The target is a bacterial DUF4188 domain-containing protein: MVKNICYNQNMFIHVVLFEVKPGEVAKYRKDSLMWARHTKKAGGFAAYHTMKRYGFKDQYASVYQWAKKSDHDRFMRKYHDWLVAKSKAKVKVLGYYNLKAIDGLENNC

The starting binder is an antibody Fv: VH: QVQLVQSGAEVKKPGASVKVSCKAFGYISKYSNTHWVRQAPGQGLEWVGWISSDDPEANYAQKFQGRVTMTRDTSISTAYMELSRLRSDDTAVYYCARLIRIDTRSIIWGQGTMVTVSS VL: DIQMTQSPSSVSASVGDRVTIACRASESIDDDLNWYQQRPGKAPQLLIYAADSLQSGVPSRFSGSGSGTDFTLTINSLQPEDFATYYCQQYLTISSTFGGGTKLEIK

A model of the two together, with the target as the first chain:
Amino acid sequence: MVKNICYNQNMFIHVVLFEVKPGEVAKYRKDSLMWARHTKKAGGFAAYHTMKRYGFKDQYASVYQWAKKSDHDRFMRKYHDWLVAKSKAKVKVLGYYNLKAIDGLENNC
Amino acid sequence: QVQLVQSGAEVKKPGASVKVSCKAFGYISKYSNTHWVRQAPGQGLEWVGWISSDDPEANYAQKFQGRVTMTRDTSISTAYMELSRLRSDDTAVYYCARLIRIDTRSIIWGQGTMVTVSS
Amino acid sequence: DIQMTQSPSSVSASVGDRVTIACRASESIDDDLNWYQQRPGKAPQLLIYAADSLQSGVPSRFSGSGSGTDFTLTINSLQPEDFATYYCQQYLTISSTFGGGTKLEIK
């Protein structure tokens, strides 16, 4: 039996969960877009979304999808401190979530 | 509690090399680079460069290209800066610095290492 | 490397004065500029980032302005603890440069 793989078996998702007070939301969204534009140019970038967390006041997630973990790590080693310096919003980091796909089913498959 | 501890003061002759260490105590993200900044007596701050804490990627100020080498040993949480072909105007306090929290932009500095270059 | 020129190199002022310190970049750095305070014998401390954003814990008498090549740090109502040396730093790219510093002395 031949199985067709219908998802990226190495997919890596990096999530940063933030608390962002209402007065900082505009800056946070601008910072997030700035980060996303730099990651979009990097090898292995797949997608980025700024997400609002359901059920929690003032909580947002920055969600990055990469072809593989090494693509994310290479980008972060070079640009992390620099992009933090360029960021303007006063935010609180609530958590980091680093996830690799172990199973998947994507649409049109 | 996060802390950066640097190696002790050094006295060197012109033409020699010096290697300064910066050891981290406590947790710091692997994406936080070690920056090196020097200050000659009575003078201003001068950025020397940075090194990645996770691999040997480094970025140096143009003035130091060819004379500075930054390395690291992740097993002991230590970064190094080596400056070669020393001359008297390399006499300075050498600081390491790292970003330890991105949300508050908290930067921690080592205590500084005095390097004196004299005949 | 981008050169950063600070002026004046020193300034004498009295408690309660308003002081303005200038920093000029050799090319546009947008708003990628930090201001640091350094007291004698101490490591530098971040005051202002992104040209005009106040670091947490810094008194509101400090403010920054400017973009492109011309930047200022202003201290309203100078306090005794403000006598120190002030540095600008550009970070337009992953490389960085400090200005030459401005020493603020009590008159």
């Amino acid at each position: 039996m031949v199985k067709n793989i219908c998802y990226n078996q190495n997919m890596f998702i990096h999530v940063v969960l933030f608390e962002v007070k209402p007065g900082e939301v505009a800056k946070y969204r601008k910072d997030s877009l700035m980060w996303a534009r730099h990651t979009k140019k990097a090898g292995g970038f797949a997608a980025y979304h700024t997400m609002k967390r359901y059920g929690f006041k003032d909580q947002y997630a920055s969600v990055y999808q990469w072809a593989k973990k090494s693509d994310h790590d290479r980008f972060m080693r070079k640009y992390h401190d620099w992009l933090v310096a360029k960021s303007k919003a006063k935010v609180k980091v609530l958590g980091y979530y680093n996830l690799k796909a172990i199973d998947g089913l994507e649409n049109n498959c | 509690q996060v802390q950066l501890v640097q190696s002790g003061a050094e006295v060197k002759k012109p033409g020699a090399s010096v290697k300064v260490s910066c050891k981290a105590f406590g947790y710091i993200s692997k994406y936080s680079n070690t920056h090196w900044v020097r200050q000659a007596p009575g003078q201003g701050l001068e950025w020397v460069g940075w090194i990645s804490s996770d691999d040997p990627e480094a970025n140096y100020a143009q003035k130091f290209q060819g004379r500075v080498t930054m390395t690291r040993d992740t097993s002991i949480s230590t970064a190094y800066m080596e400056l070669s072909r020393l001359r008297s105007d390399d006499t300075a306090v050498y600081y390491c610095a790292r970003l330890i929290r991105i949300d508050t932009r908290s930067i921690i500095w080592g205590q500084g290492t005095m390097v004196t270059v004299s005949s | 490397d981008i050169q950063m020129t600070q002026s004046p190199s020193s300034v004498s002022a009295s408690v309660g004065d308003r002081v303005t310190i200038a920093c000029r970049a050799s090319e546009s750095i947008d708003d990628d500029l930090n201001w640091y305070q350094q007291r004698p014998g101490k490591a530098p401390q971040l005051l202002i980032y992104a040209a005009d954003s106040l670091q947490s814990g810094v008194p509101s008498r400090f403010s920054g302005s400017g973009s492109g090549t011309d930047f200022t740090l202003t201290i309203n109502s100078l306090q005794p603890e403000d006598f120190a040396t002030y540095y600008c730093q550009q970070y337009l790219t992953i490389s960085s440069t400090f200005g030459g510093g401005t020493k603020l002395e009590i008159k």

The site runs from a helical stretch of the target, Lys69 to Lys86, through a loop at Ser87 to Val91 and into a strand at Lys92. It mixes many basic side chains with nonpolar ones such as Met76, Trp82 and Val84. Binder residues are marked heavy or light, and all others belong to the target. Numbering is sequential along each chain.

All structures and binding outcomes here are computed, not measured. Each design is built on and compared with the incumbent, the best design so far.

Does heavy Tyr31→Ser with heavy Arg105→Val strengthen, weaken or preserve binding?

Prediction: It weakens binding greatly. In the incumbent, heavy Tyr31 in CDR-H1 lies against Asp73, Met76 and His80 and hydrogen-bonds to Asp73, while heavy Arg105 in CDR-H3 bonds to the Ser87 backbone. The variant has no reliable modelled pose. Serine may be too small to replace the ring, but neither mutation is tested alone.

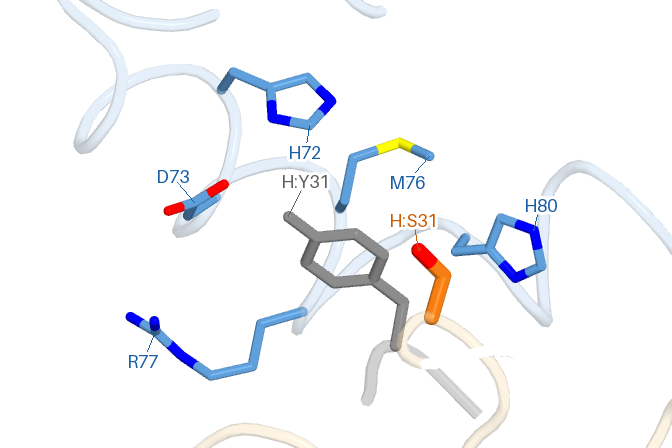
Heavy Tyr31→Ser, with the old side chain gray, the new one orange, and target residues including Asp73, Met76 and His80 blue. In every panel, a dashed line is a polar contact in that particular model; a bond that most other predictions lack is treated as absent in the text.

Suppose heavy Asp103→Asn, heavy Arg105→Lys and light Asp32→Ser are swapped in. Is that an upgrade?

Prediction: No, more of a wash, and the incumbent stays. Heavy Asp103 rests along Val91, Lys92 and Val93 and bonds to the Val93 backbone, whereas asparagine only grazes this stretch. Light Ser32 in CDR-L1 replaces a salt bridge to Lys86 with a hydrogen bond. Heavy Lys105 may compensate by bonding to the backbone of Val84 and Ala85 as well as Ser87.

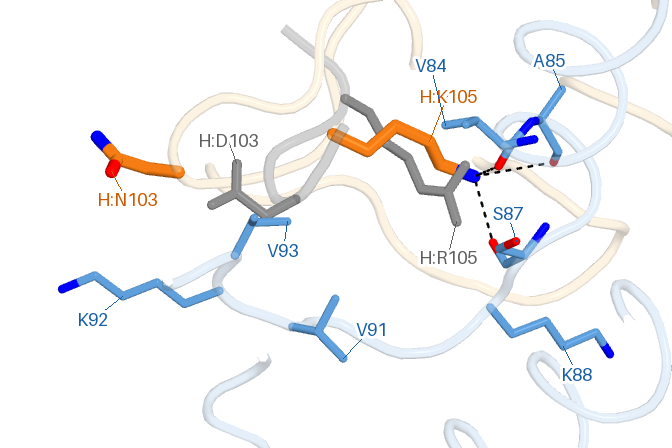
Heavy Arg105→Lys and Asp103→Asn beside target Val84, Ala85, Ser87 and Val91 to Val93.

Is the design with heavy Ser52→His, heavy Asp103→Ser and light Leu54→Tyr a poorer binder than the incumbent?

Prediction: Yes, a much poorer one. Beforehand, heavy Ser52 in CDR-H2 brushes Arg77, heavy Asp103 holds the Val93 backbone, and the backbone of light Leu54 in CDR-L2 bonds to Lys90. The variant cannot be placed with confidence, so its contacts offer no explanation.

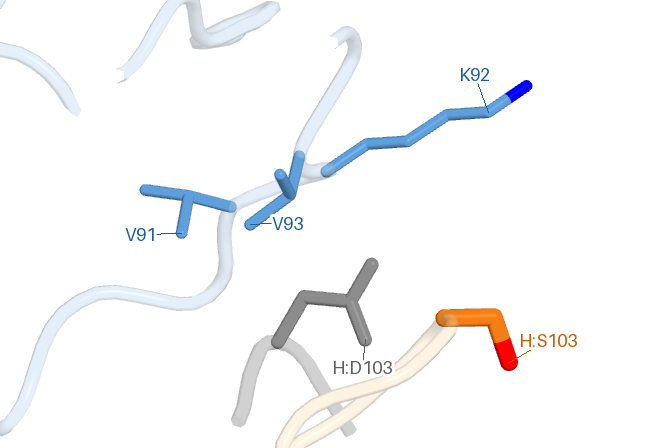
Heavy Asp103→Ser, overlaid on the incumbent's pose, with target Val91, Lys92 and Val93.

Does binding survive heavy Tyr31→Trp, heavy Leu99→Val and light Tyr91→Asp intact?

Prediction: No, it weakens sharply, leaving no dependable pose. Light Tyr91 in CDR-L3 normally covers Ala85 and Lys86 and hydrogen-bonds to the Ala85 backbone, while heavy Leu99 touches Val84. Aspartate and valine could shrink that packing, and tryptophan may be too bulky at heavy 31. These possibilities cannot be separated.

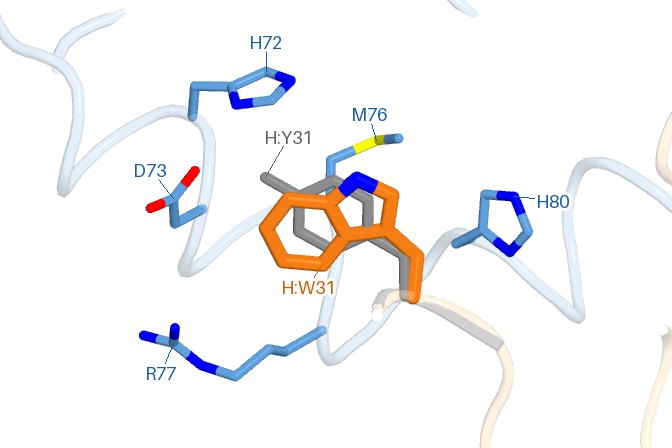
Heavy Tyr31→Trp among target His72, Asp73, Met76, Arg77 and His80.

Does the design with heavy Asp103→Glu and heavy Arg105→Leu gain or lose affinity?

Prediction: Neither; affinity is roughly conserved and the incumbent stays. The longer heavy Glu103 trades the Val93 bond for a salt bridge to Lys90 and a backbone pairing with Val91. Heavy Leu105 gives up the Ser87 bond and settles against nonpolar Ala85. Arginine therefore seems dispensable here.

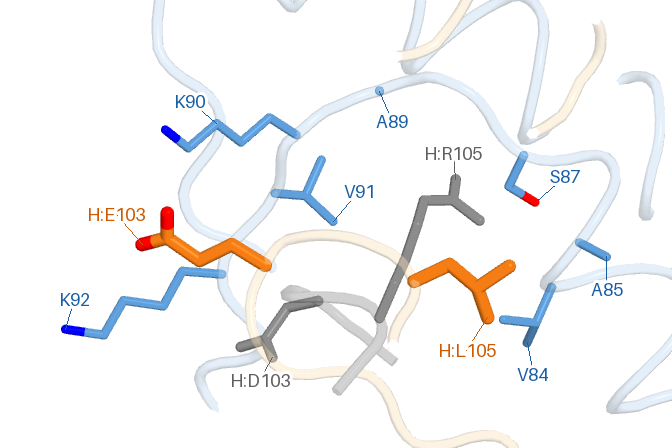
Heavy Asp103→Glu and Arg105→Leu with target Ala85, Ser87, Lys90 and Val91.

Do heavy Tyr31→Arg, heavy Arg105→Pro and light Tyr91→Asn together tend to improve or spoil binding?

Prediction: They tend to spoil it badly, and no trustworthy pose emerges. The aromatic rings facing Met76 and Ala85 both give way to polar side chains. Proline also cannot donate the hydrogen bond to Ser87 and may distort CDR-H3. Any of these changes could contribute.

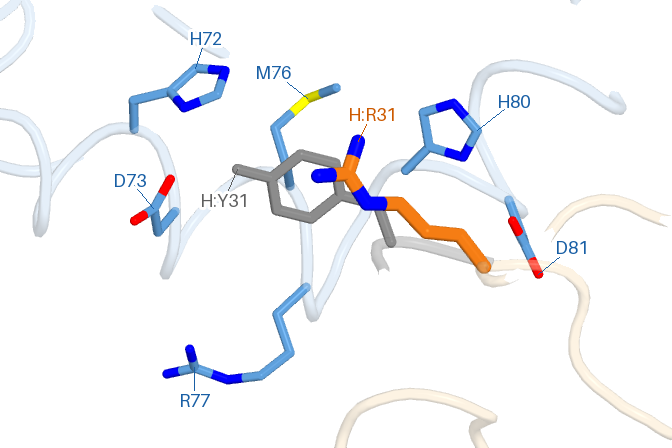
Heavy Tyr31→Arg with target Asp73, Met76, His80 and Asp81.

What is your best estimate for heavy Ser52→Asp with heavy Asp55→Phe: stronger, weaker or unchanged binding?

Prediction: Weaker, by this estimate. Both new CDR-H2 side chains lie against Arg77, but neither forms a salt bridge with it. The bridge from heavy Asp55 disappears, as does the one from unmutated heavy Asp54. Packing alone seems a poor substitute for pairing this arginine's charge.

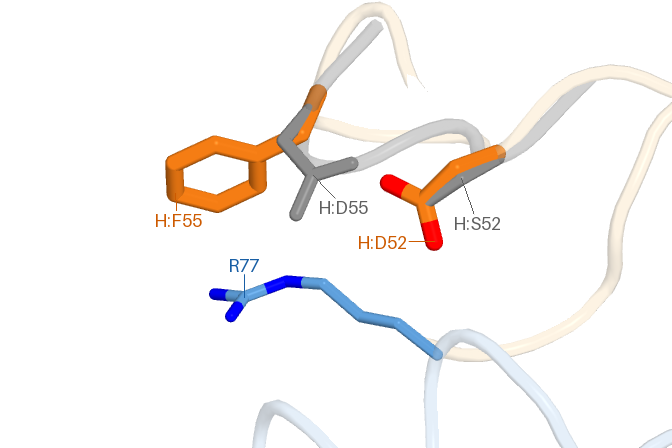
Heavy Asp55→Phe and Ser52→Asp around target Arg77.

Suppose the mutations are heavy Lys30→Asp, heavy Asp55→Glu and light Tyr91→Trp. Would that be an upgrade?

Prediction: No, a steep downgrade, with no credible pose. Heavy Lys30 sits near the like charge of Lys69 but also pairs with Asp73, so reversing its charge may just exchange one repulsion for another. Heavy Glu55 keeps the charge that paired with Arg77. Light Tyr91 has now been replaced by aspartate, asparagine and tryptophan in designs that fare badly, suggesting a specific fit at Ala85 and Lys86, although other mutations always accompany it.

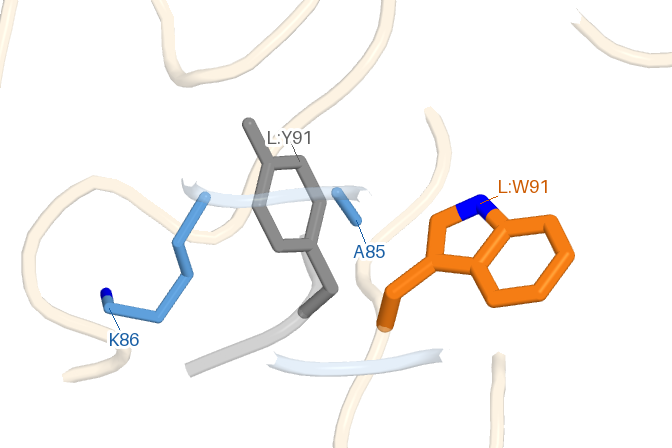
Light Tyr91→Trp beside target Ala85 and Lys86.

Does heavy Ser32→Tyr with heavy Asp103→Ser make a poorer binder than the incumbent?

Prediction: Yes, a far poorer binder, whose placement is uncertain. Heavy Ser32 in CDR-H1 only skims His80 and Asp81, and there may be no room for tyrosine. Heavy Ser103 again appears in a large loss and may serve the Val91 to Val93 stretch poorly, but it is never isolated.

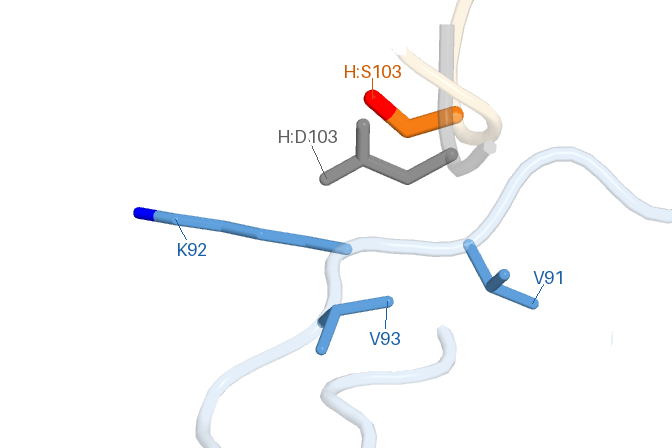
Heavy Asp103→Ser facing target Val91, Lys92 and Val93.

Does binding come through heavy Asn33→Arg and heavy Arg105→Tyr intact?

Prediction: No, it weakens. Heavy Arg33 in CDR-H1 keeps asparagine's hydrogen bonds to Asp81 and the Arg77 backbone, and adds the Lys78 backbone. Heavy Tyr105 exchanges the Ser87 bond for packing against Val84 and Ala85. However, the binder shifts: heavy Ile102 leaves Val84 and Val93, and heavy Asp103 leaves Val91. Those losses may outweigh the gains.

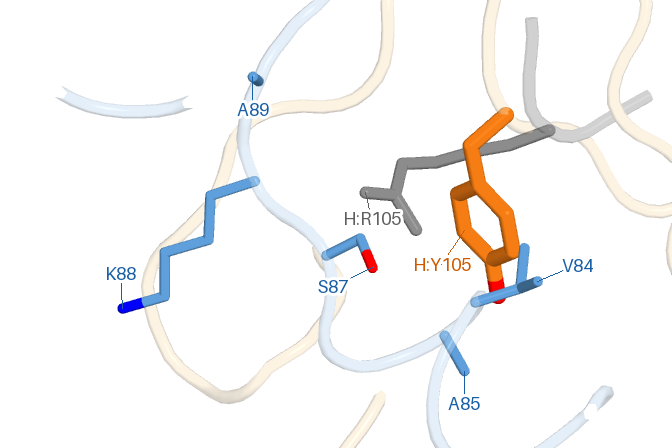
Heavy Arg105→Tyr with target Val84, Ala85 and Ser87.

Is affinity gained or lost with heavy Ser29→Tyr and heavy Asn33→Gln?

Prediction: It is gained, and this design becomes the incumbent. Heavy Ser29 has no lasting contact, but tyrosine there reaches His80 and Asp81 and hydrogen-bonds to the latter. Heavy Gln33, slightly longer than asparagine, keeps the old bonds and adds the Lys78 backbone. Elsewhere, light Asp52 gains a salt bridge to Lys88, while CDR-H3 loosens at Val91 and Val93. Fuller coverage of the helix plausibly helps, though neither mutation can take sole credit.

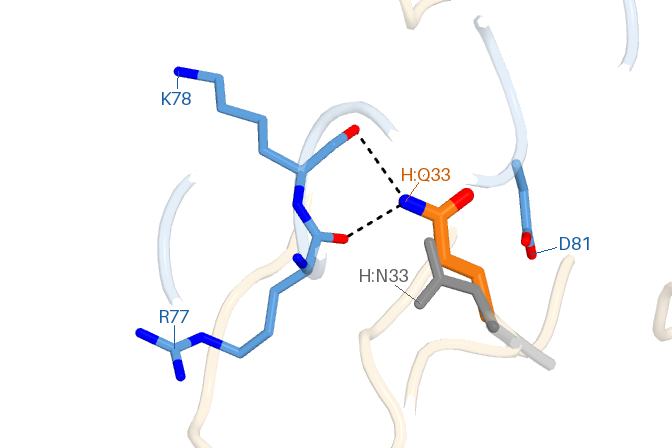
Heavy Asn33→Gln with target Arg77, Lys78 and Asp81.

Would you expect heavy Asp55→Met, light Asp31→Asn and light Leu92→Trp to improve or spoil binding?

Prediction: They spoil it severely. Heavy Met55 still touches Arg77 but cannot pair with its charge, and light Asn31 reduces a salt bridge with Lys88 to a hydrogen bond. Light Trp92 bonds to Lys86 through its backbone, where leucine makes only glancing contact. Removing acids opposite this basic surface may be costly, though the bulky tryptophan could also contribute.

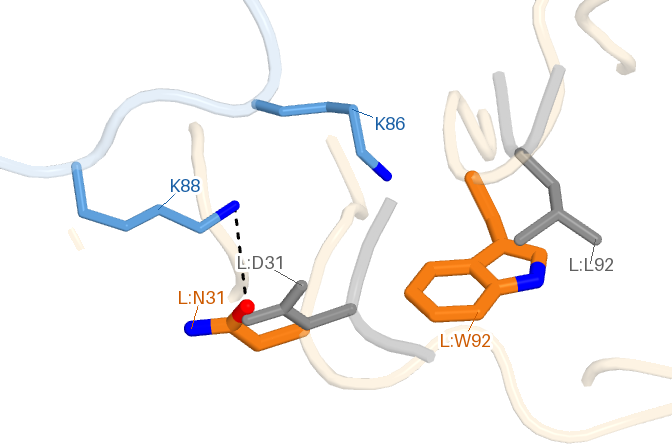
Light Leu92→Trp and Asp31→Asn near target Lys86 and Lys88.

Do heavy Asp55→Gly, heavy Asp103→Met and heavy Arg105→Leu strengthen, weaken or preserve binding?

Prediction: They strengthen it, by this estimate, and all three are carried forward. Heavy Gly55 loses the Arg77 salt bridge, but heavy Glu57 takes it over, a rescue not seen with phenylalanine or methionine at heavy 55. Heavy Met103 pairs backbones with Val91 and lies along Lys92, where the incumbent's aspartate hardly reaches Val91. Heavy Leu105 again trades the Ser87 bond for Ala85 packing. Since that leucine also appears in a neutral design, the gain may depend on the combination.

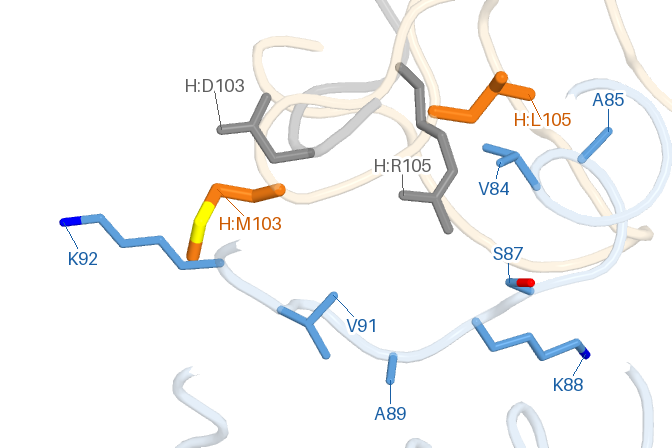
Heavy Arg105→Leu and Asp103→Met with target Ala85, Ser87, Val91 and Lys92.

Suppose heavy Glu57→Gln, heavy Met103→Val and light Ser53→Asp go in. Is that an upgrade?

Prediction: No, a downgrade. Neutral heavy Gln57 stays against Arg77 without the salt bridge, although heavy Asp54 picks one up. Short, branched heavy Val103 loses methionine's hold on Val91 and Lys92, which may explain part of the decline. Light 53 remains peripheral, brushing Lys90 instead of Lys88.

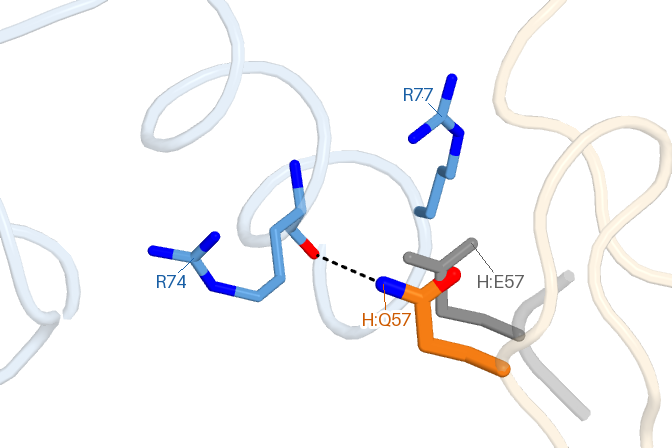
Heavy Glu57→Gln beside target Arg74 and Arg77.

Is the design with heavy Tyr31→Phe, heavy Asp54→Trp and heavy Ala58→Thr a poorer binder than the incumbent?

Prediction: No, it is a better binder and becomes the incumbent. Heavy Phe31 loses tyrosine's hydrogen bonds to His72 and Asp73 but nestles among His72, Asp73, Met76, Arg77 and His80, suggesting that the ring matters more than the hydroxyl. Heavy 54 only grazes Arg77 before and after, and heavy 58 makes no lasting contact. Unmutated heavy Arg101 gains bonds to the Val84 and Ser87 backbone. The contacts do not reveal which mutation is responsible.

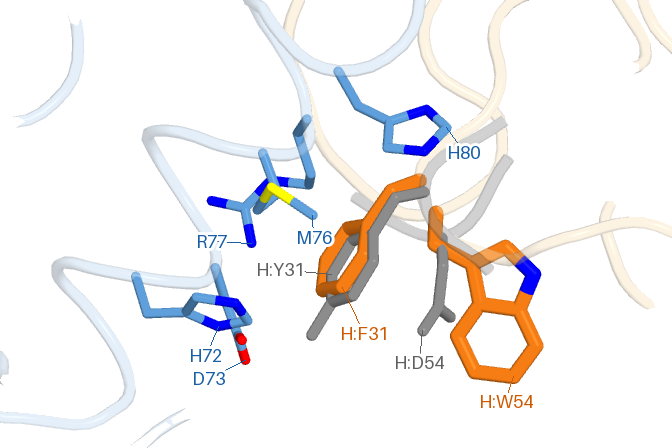
Heavy Tyr31→Phe and Asp54→Trp with target His72, Asp73, Met76, Arg77 and His80.

Does binding survive light Leu92→Lys and light Ser96→Trp intact?

Prediction: No, it weakens drastically, and the pose becomes unreliable. In CDR-L3, light Leu92 scarcely meets Trp82 and light Ser96 has no stable target contact, so their direct contacts explain little. Lysine may be repelled by the basic site, or tryptophan may crowd the loop.

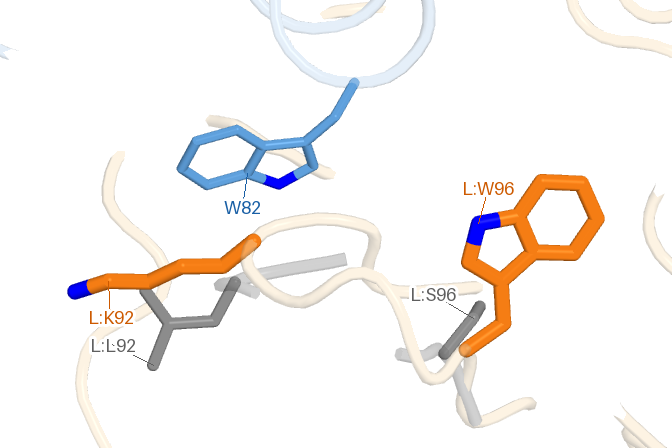
Light Leu92→Lys and Ser96→Trp, overlaid on the incumbent's pose, with target Trp82.

The best design overall is predicted to bind far better than the start, with a confidently modelled interface. Its light chain is unchanged, and its heavy chain carries Ser29→Tyr, Tyr31→Phe, Asn33→Gln, Asp54→Trp, Asp55→Gly, Ala58→Thr, Asp103→Met and Arg105→Leu.

Its sequence is: VH: QVQLVQSGAEVKKPGASVKVSCKAFGYIYKFSQTHWVRQAPGQGLEWVGWISSWGPETNYAQKFQGRVTMTRDTSISTAYMELSRLRSDDTAVYYCARLIRIMTLSIIWGQGTMVTVSS VL: DIQMTQSPSSVSASVGDRVTIACRASESIDDDLNWYQQRPGKAPQLLIYAADSLQSGVPSRFSGSGSGTDFTLTINSLQPEDFATYYCQQYLTISSTFGGGTKLEIK

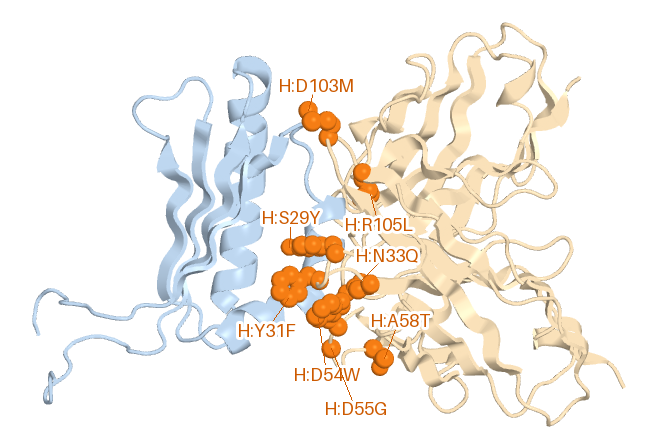
The final complex, with the target pale blue, the binder pale orange, and side chains that differ from the start as orange spheres.

Because the mutations come in groups, the preference at any single position is an inference. Along the helix, the predictions favor six-membered aromatic rings at heavy 29 and 31 around His80, glutamine at heavy 33 to reach the target backbone, and an acid such as heavy Glu57 paired with Arg77. In CDR-H3, they favor heavy Arg101 donating hydrogen bonds to the target backbone, a long side chain such as methionine at heavy 103 against Lys90 and Val91, and leucine at heavy 105 against Ala85. On the light chain, they favor keeping light Asp31, light Asp32 and light Asp52 opposite Lys86 and Lys88, with light Tyr91 and light Ile94 around Trp82.

The predictions argue against leaving Arg77 without an acidic partner, replacing light Tyr91, or placing serine, arginine or tryptophan at heavy 31. They also disfavor serine or valine at heavy 103, and added bulk or positive charge in CDR-L3.